Target, a MerR family transcriptional regulator from Actinomycetes (possibly one domain of it): MLIGELSTQTGASVRSLRHYEKNGLLVAERGANGYRHFPESAVETVARIQVLLGAGLSVATIRQVLPCTIDATPRIVPCAQLSATLRRELDRLELQAAYLDRARFLISTMLAA

Starting binder, a nanobody numbered sequentially along its chain: QVQLVESGGGLVQAGGSLRLSCAASGRTLSNYIVAWFRQAPGKEREFVAAVLLGGGRTYADSVKGRFTISRDNAKNTVFLQMNSLKPEDTAVYYCAAVLLFGSLSSPESYAYWGQGTQVTVSS

Structure prediction before any mutation:
Amino acid sequence: MLIGELSTQTGASVRSLRHYEKNGLLVAERGANGYRHFPESAVETVARIQVLLGAGLSVATIRQVLPCTIDATPRIVPCAQLSATLRRELDRLELQAAYLDRARFLISTMLAA
Amino acid sequence: QVQLVESGGGLVQAGGSLRLSCAASGRTLSNYIVAWFRQAPGKEREFVAAVLLGGGRTYADSVKGRFTISRDNAKNTVFLQMNSLKPEDTAVYYCAAVLLFGSLSSPESYAYWGQGTQVTVSS
């Protein structure tokens, strides 16, 4: 499929898809018409990228861990690299949660006064 | 965590239309890949359609052009508009949701399931 059809099927902008290709997340082939062609599997690849972006991972980080997700059978089983990356992100989020809990406590106390 | 409830099923004549709803509680569906599956008696659950985080939509070949999946984040609901219904579409329809999938079309990829709604298409 051409990049425009991939954009329609995934909801990702053409600019985003070109960015993913530039960063090695998507692989296109030149078709007989000279345009880039993406396999049907590109729809699932973009969907995986969208999920990982939603988890807070950067495109650079996604590049490093995406091979784990592409080789997954019906369920994603994290490889060591994906597990380590997810652990670091979880640790960061836990620190933010503790900060937010302190902020919520202070505000609630002020409102009760 | 996410609780899904399907509605809108029923009996309809061939060529007719139905609109299924999948309402969520507990969490917003806006962060989930949401799919419809269906299961006819004596058969395995089969993929029907999915809506992706970017707003993209994918369909099984058997329903392409007849069914439309959509997401309404304000209602925390995903819909399946089913047009030009055929007797072969008769099944229990299930809504399913997942954050991180292995395969869009595999039931095992989905973490949360509704109880299903019966669709019966008579000739």

The site comprised a helix end and turn around target Gln9 to Gly11, a helical face from Val43 to Leu53, and a loop around Pro74. The binder's CDR2 lay against the first two, and its CDR3 against the latter two. Every structure and outcome here came from a computational prediction, not an assay. Each design edited the parent sequence, meaning the best binder up to that point.

The first design put alanine in place of Gly54 in CDR2, whose backbone hydrogen-bonded to target Gln50. In the model, this seemed favorable to binding, and it was carried forward. Ala54 gave up that bond but packed against target Gly11 and Gln50, while binder Leu52 gained contact with target Thr10. The methyl group probably filled space that glycine left empty.

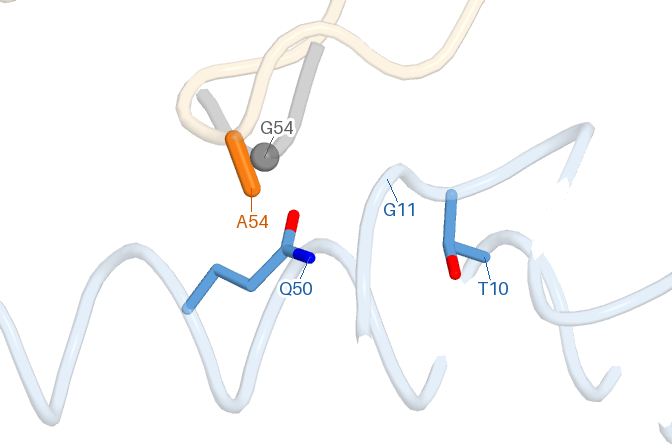
Alanine in place of Gly54 near target Thr10, Gly11 and Gln50, with old side chains gray, new ones orange and target residues blue. Dashes in these pictures mark polar contacts in a single prediction; some don't hold up in repeat predictions, and the text doesn't count them.

Next came glycine in place of Ser109 in CDR3, which hydrogen-bonded to the backbone of target Pro74 through both side chain and backbone. The edit weakened predicted affinity and was dropped. Gly109 only grazed Pro74, suggesting that the serine had helped anchor this end of the loop.

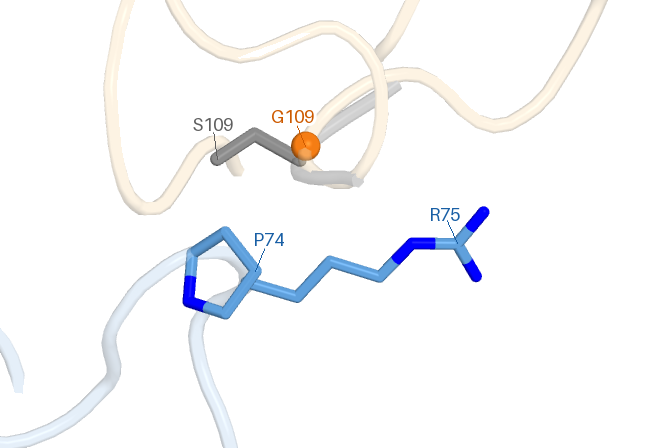
Glycine in place of Ser109, with target Pro74 and Arg75.

Another design combined tyrosine in place of Phe101, which packed against target Glu44, Ala47 and Arg48, with valine in place of Ser106, which brushed target Pro74. Predicted engagement faded sharply, and no reliable pose emerged. Burying a tyrosine hydroxyl against the helix may have been costly, but the valine could also have been responsible.

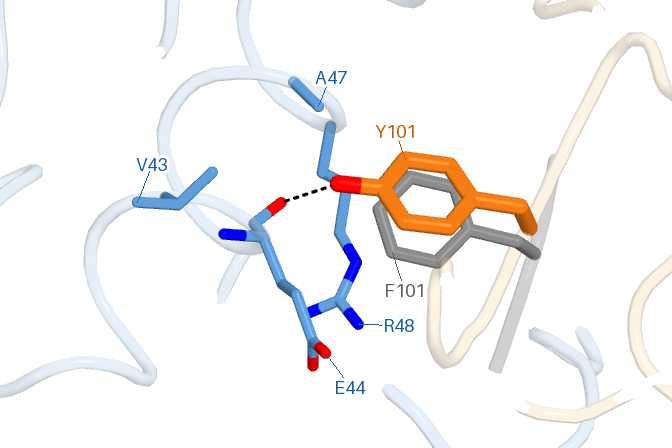
Tyrosine in place of Phe101, with target Val43, Glu44, Ala47 and Arg48.

Isoleucine was then tried in place of Leu53, a CDR2 residue resting on target Val51. This binder was predicted to stick less well than the parent sequence. Ile53 still packed on Val51, and binder Ser103 gained a hydrogen bond to target Glu44, so the contacts did not explain the loss.

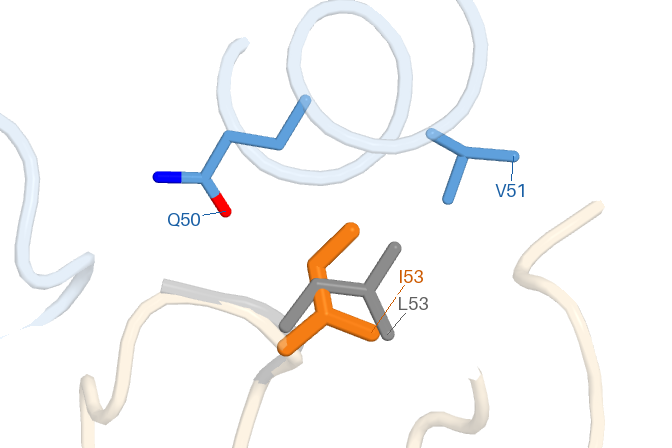
Isoleucine in place of Leu53, with target Gln50 and Val51.

Serine in place of Gly56, which shared a backbone hydrogen bond with target Thr10, came with tryptophan in place of Ser105, which skimmed target Glu44. The pair appeared highly unfavorable to modelled binding and yielded no trustworthy pose. The close backbone approach may have required glycine, or the tryptophan may have been too bulky.

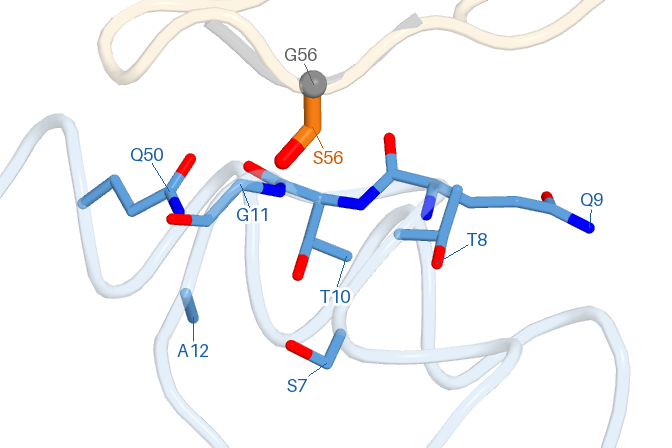
Serine in place of Gly56, overlaid on the parent's pose, with target Ser7 through Ala12 and Gln50.

The following design put asparagine in place of Leu52, which packed against target Thr10 and Ala47. Predicted affinity fell steeply, and the binder could not be placed with confidence. Since this edit stood alone, it suggested that the methyl groups of those target residues needed a nonpolar partner, a role poorly suited to an amide.

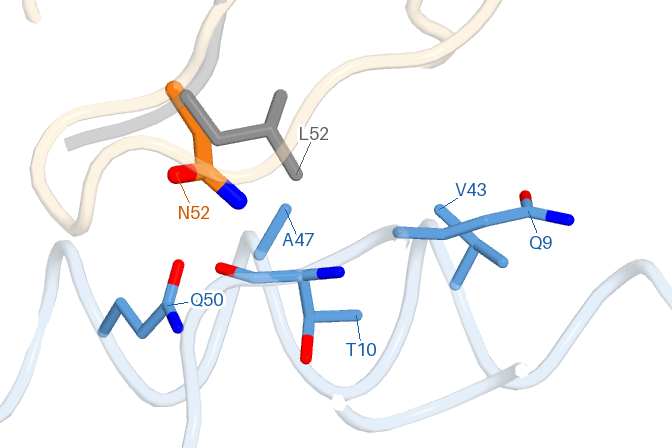
Asparagine in place of Leu52, overlaid on the parent's pose, with target Gln9, Thr10, Val43, Ala47 and Gln50.

Threonine in place of Ser109 revisited the hydrogen bonds to target Pro74. Engagement was predicted to fade. Thr109 kept a hydroxyl but, like glycine, made only glancing contact. Serine apparently offered both a hydroxyl and an unbranched shape that let it reach the target's backbone.

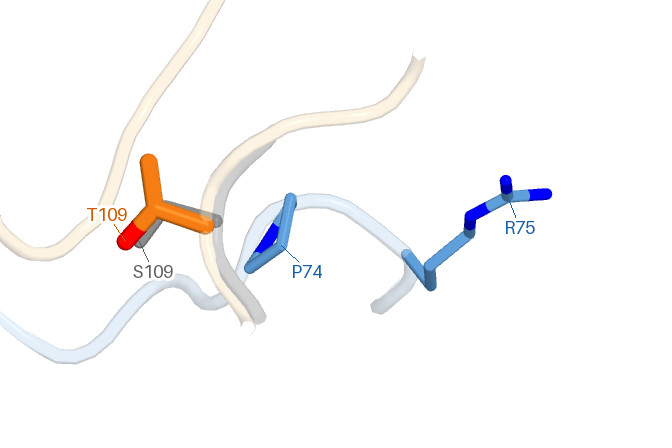
Threonine in place of Ser109, with target Pro74 and Arg75.

Glutamine in place of Leu104, which packed on target Glu44 and bonded to it through the backbone, was paired with leucine in place of Tyr110, which had no stable target contact. This binder was expected to stick far worse than the parent sequence and had no dependable pose. Lost nonpolar packing or an altered CDR3 shape could have been the cause.

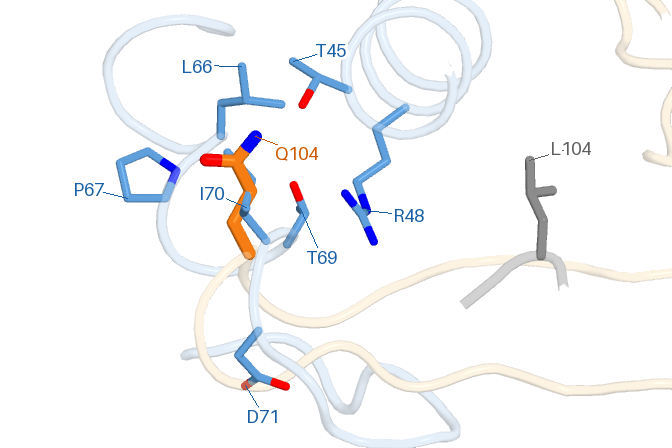
Glutamine in place of Leu104, overlaid on the parent's pose, with target Thr45, Arg48, Leu66, Pro67 and Thr69 through Asp71.

Asparagine in place of Leu52 returned alongside lysine in place of Leu104, changing the leucines that met target Thr10 and Ala47, and Glu44, respectively. The combination seemed strongly unfavorable to predicted binding, again leaving the pose unresolved. Lysine might in principle pair with Glu44, but it brought no rescue, and Asn52 alone could account for the result.

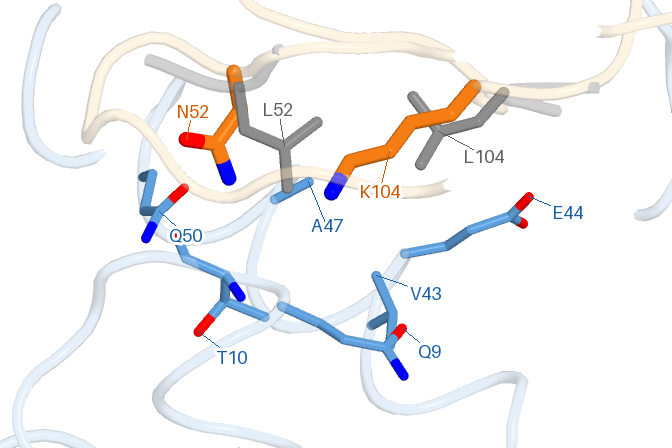
Asparagine in place of Leu52 and lysine in place of Leu104, overlaid on the parent's pose, with target Gln9, Thr10, Val43, Glu44, Ala47 and Gln50.

Serine in place of Thr58 and aspartate in place of Ala111 changed residues that lightly touched target Gln9 and Arg75, respectively. Together they lowered computed affinity. Ser58 remained marginal, and Asp111 made no lasting contact, so no salt bridge to Arg75 appeared. These small differences left the decline unexplained.

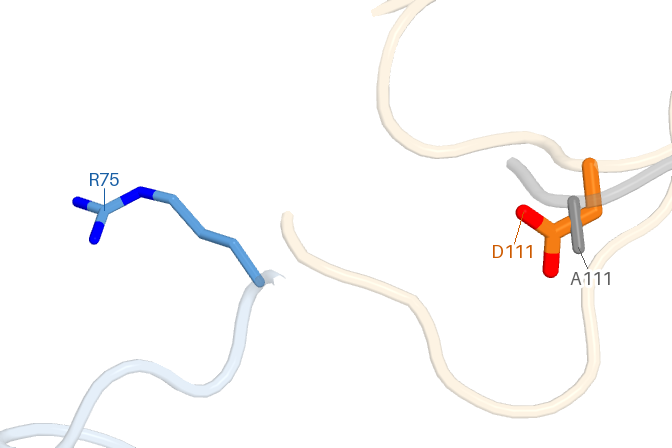
Aspartate in place of Ala111, with target Arg75.

Threonine then went in place of Val98, a residue at the base of CDR3 with no consistent target contact. Predicted engagement intensified, and the edit joined Ala54 in the parent sequence. Thr98 itself only brushed target Pro74. However, binder Leu53 now packed on target Gln50, Leu99 packed on target Val51, and Gly102 formed a backbone hydrogen bond with target Ala72, while Glu108 stopped packing on Pro74. The benefit was probably indirect, through a reseated loop.

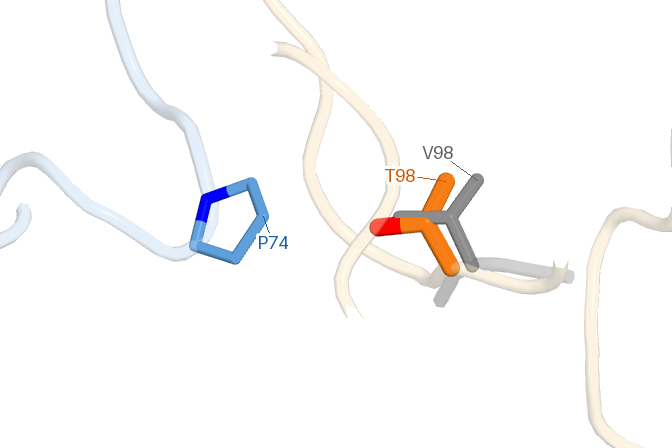
Threonine in place of Val98, with target Pro74.

Arginine in place of Ser103 came with tyrosine in place of Ser109. In the updated parent, these serines just grazed target Glu44 and Pro74, respectively. The binder was predicted to stick much worse, and no credible pose was found. Either large side chain may have crowded the interface, despite arginine's potential attraction to glutamate.

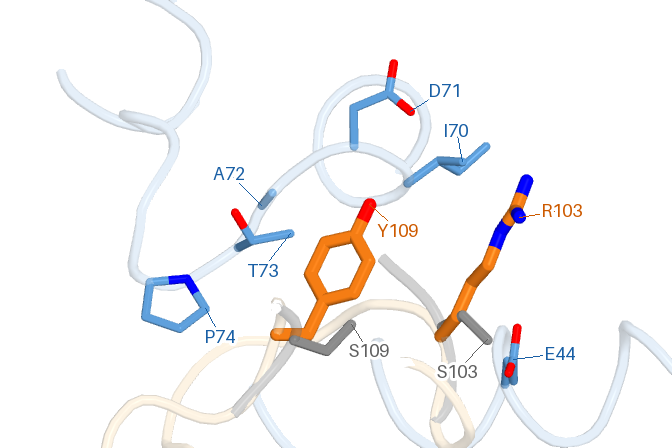
Arginine in place of Ser103 and tyrosine in place of Ser109, overlaid on the parent's pose, with target Glu44 and Ile70 through Pro74.

Proline in place of Gly102, whose backbone bonded to target Arg48 and Ala72, accompanied serine in place of Glu108, which skimmed target Thr73 and Pro74. The pair appeared unfavorable to binding in the model. Pro102 kept the Arg48 bond and packed on target Ala47, but lost the Ala72 bond, perhaps because proline lacks a backbone NH. Binder Phe101 shifted from target Glu44 and Ala47 toward Val51 and Leu52, and binder Leu99 lost its packing. A new bond from binder Thr58 to target Gln9 apparently did not compensate.

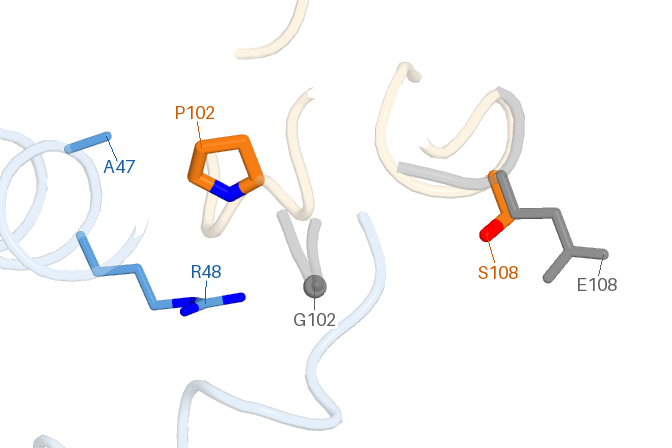
Proline in place of Gly102 and serine in place of Glu108, with the parent overlaid on the new pose, beside target Ala47 and Arg48.

Glutamine in place of Ala54, which packed on target Gly11 and Gln50, was combined with histidine in place of Ser105, at the fringe of target Glu44. Predicted affinity improved, and both edits were kept. Gln54 packed against and hydrogen-bonded to Gln50, binder Thr58 bonded to target Gln9, and His105 stayed peripheral. Pairing of the two amides was a plausible reason, though neither edit was tested alone.

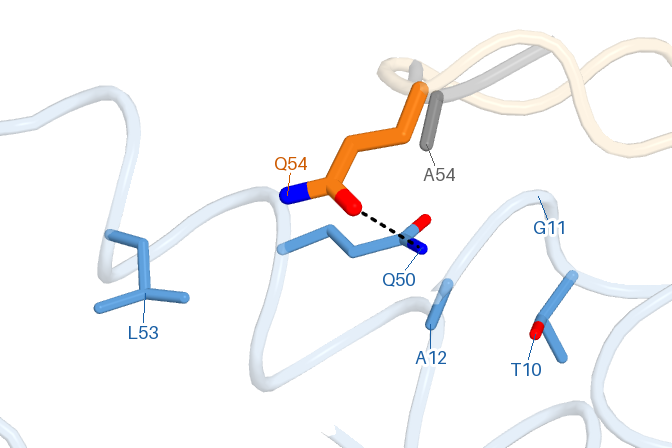
Glutamine in place of Ala54, with target Thr10, Gly11, Ala12, Gln50 and Leu53.

Tyrosine was tried in place of Leu99, which packed on target Val51. Modelled engagement faded. Tyr99 scarcely reached the valine, suggesting that a flat ring fitted this nonpolar patch less well than leucine.

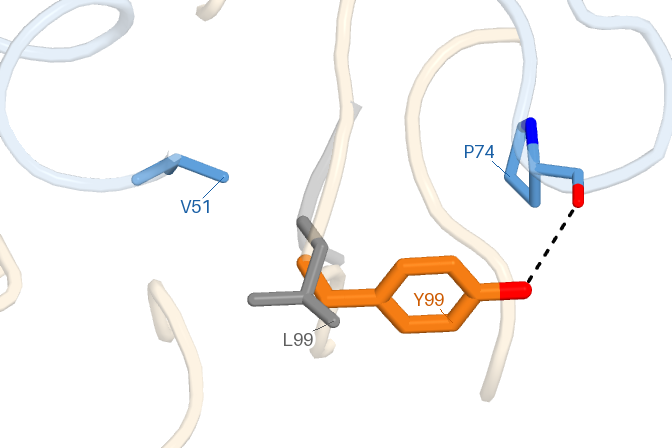
Tyrosine in place of Leu99, with target Val51 and Pro74.

Phenylalanine in place of Leu100, which brushed target Ala72, Thr73, Pro74 and Val77, came with aspartate in place of Gly102, the backbone partner of target Arg48 and Ala72. This binder was expected to stick worse than the parent sequence. Phe100 only grazed target Val51, and Asp102 kept just the backbone bond to Arg48. Binder Gln54 gained packing on target Gly11, but binder Leu52 lost target Thr10 and Leu99 lost Val51. Added bulk from either edit may have displaced the loop.

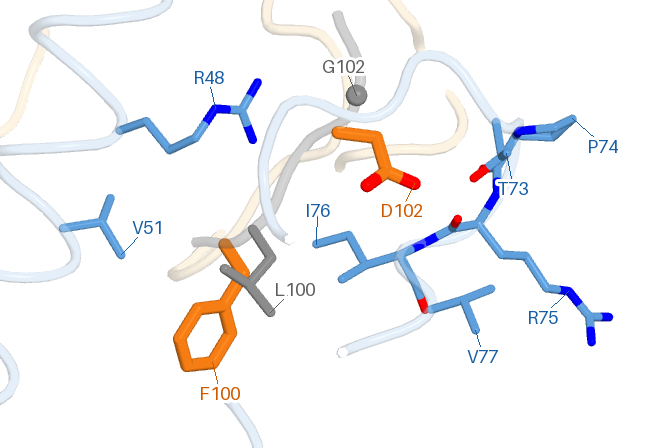
Phenylalanine in place of Leu100 and aspartate in place of Gly102, with target Arg48, Val51 and Thr73 through Val77.

The best design overall carried Gln54, Thr98 and His105. It had a confidently modelled interface and was predicted to bind far better than the starting binder.

Final sequence: QVQLVESGGGLVQAGGSLRLSCAASGRTLSNYIVAWFRQAPGKEREFVAAVLLQGGRTYADSVKGRFTISRDNAKNTVFLQMNSLKPEDTAVYYCAATLLFGSLHSPESYAYWGQGTQVTVSS

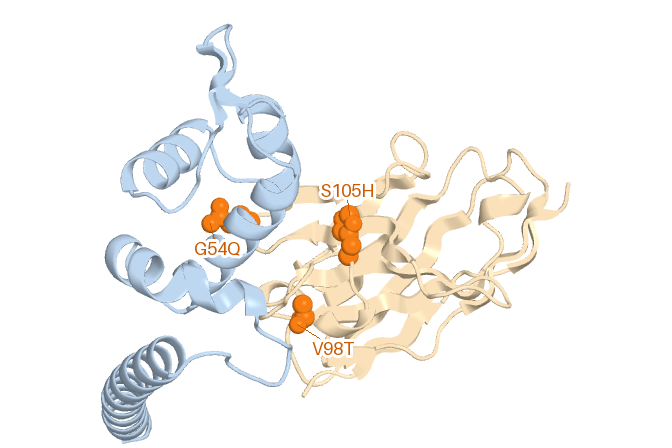
The final complex, with the target pale blue, the binder pale orange and side chains that differ from the start as orange spheres.

For this target, the predictions favored nonpolar packing along the central helix: binder Leu52 against target Thr10 and Ala47, Leu53 and Leu99 against Val51, Phe101 against Glu44, Ala47 and Arg48, and Leu104 against Glu44. Around that core they favored neutral hydrogen-bonding side chains, with binder Gln54, Thr58 and Ser103 meeting target Gln50, Gln9 and Glu44, and threonine at position 98 apparently seating CDR3. Backbone bonds tied binder Gly56 and Arg57 to target Thr10 and Gln9, and Gly102 to target Arg48 and Ala72.

The predictions argued against asparagine at binder position 52, isoleucine at 53, tyrosine at 99 and replacing Ser109. Less certainly, because the edits came in pairs, they discouraged replacing either interface glycine, making Phe101 or Leu104 more polar, and adding charges merely because an opposite charge lay nearby.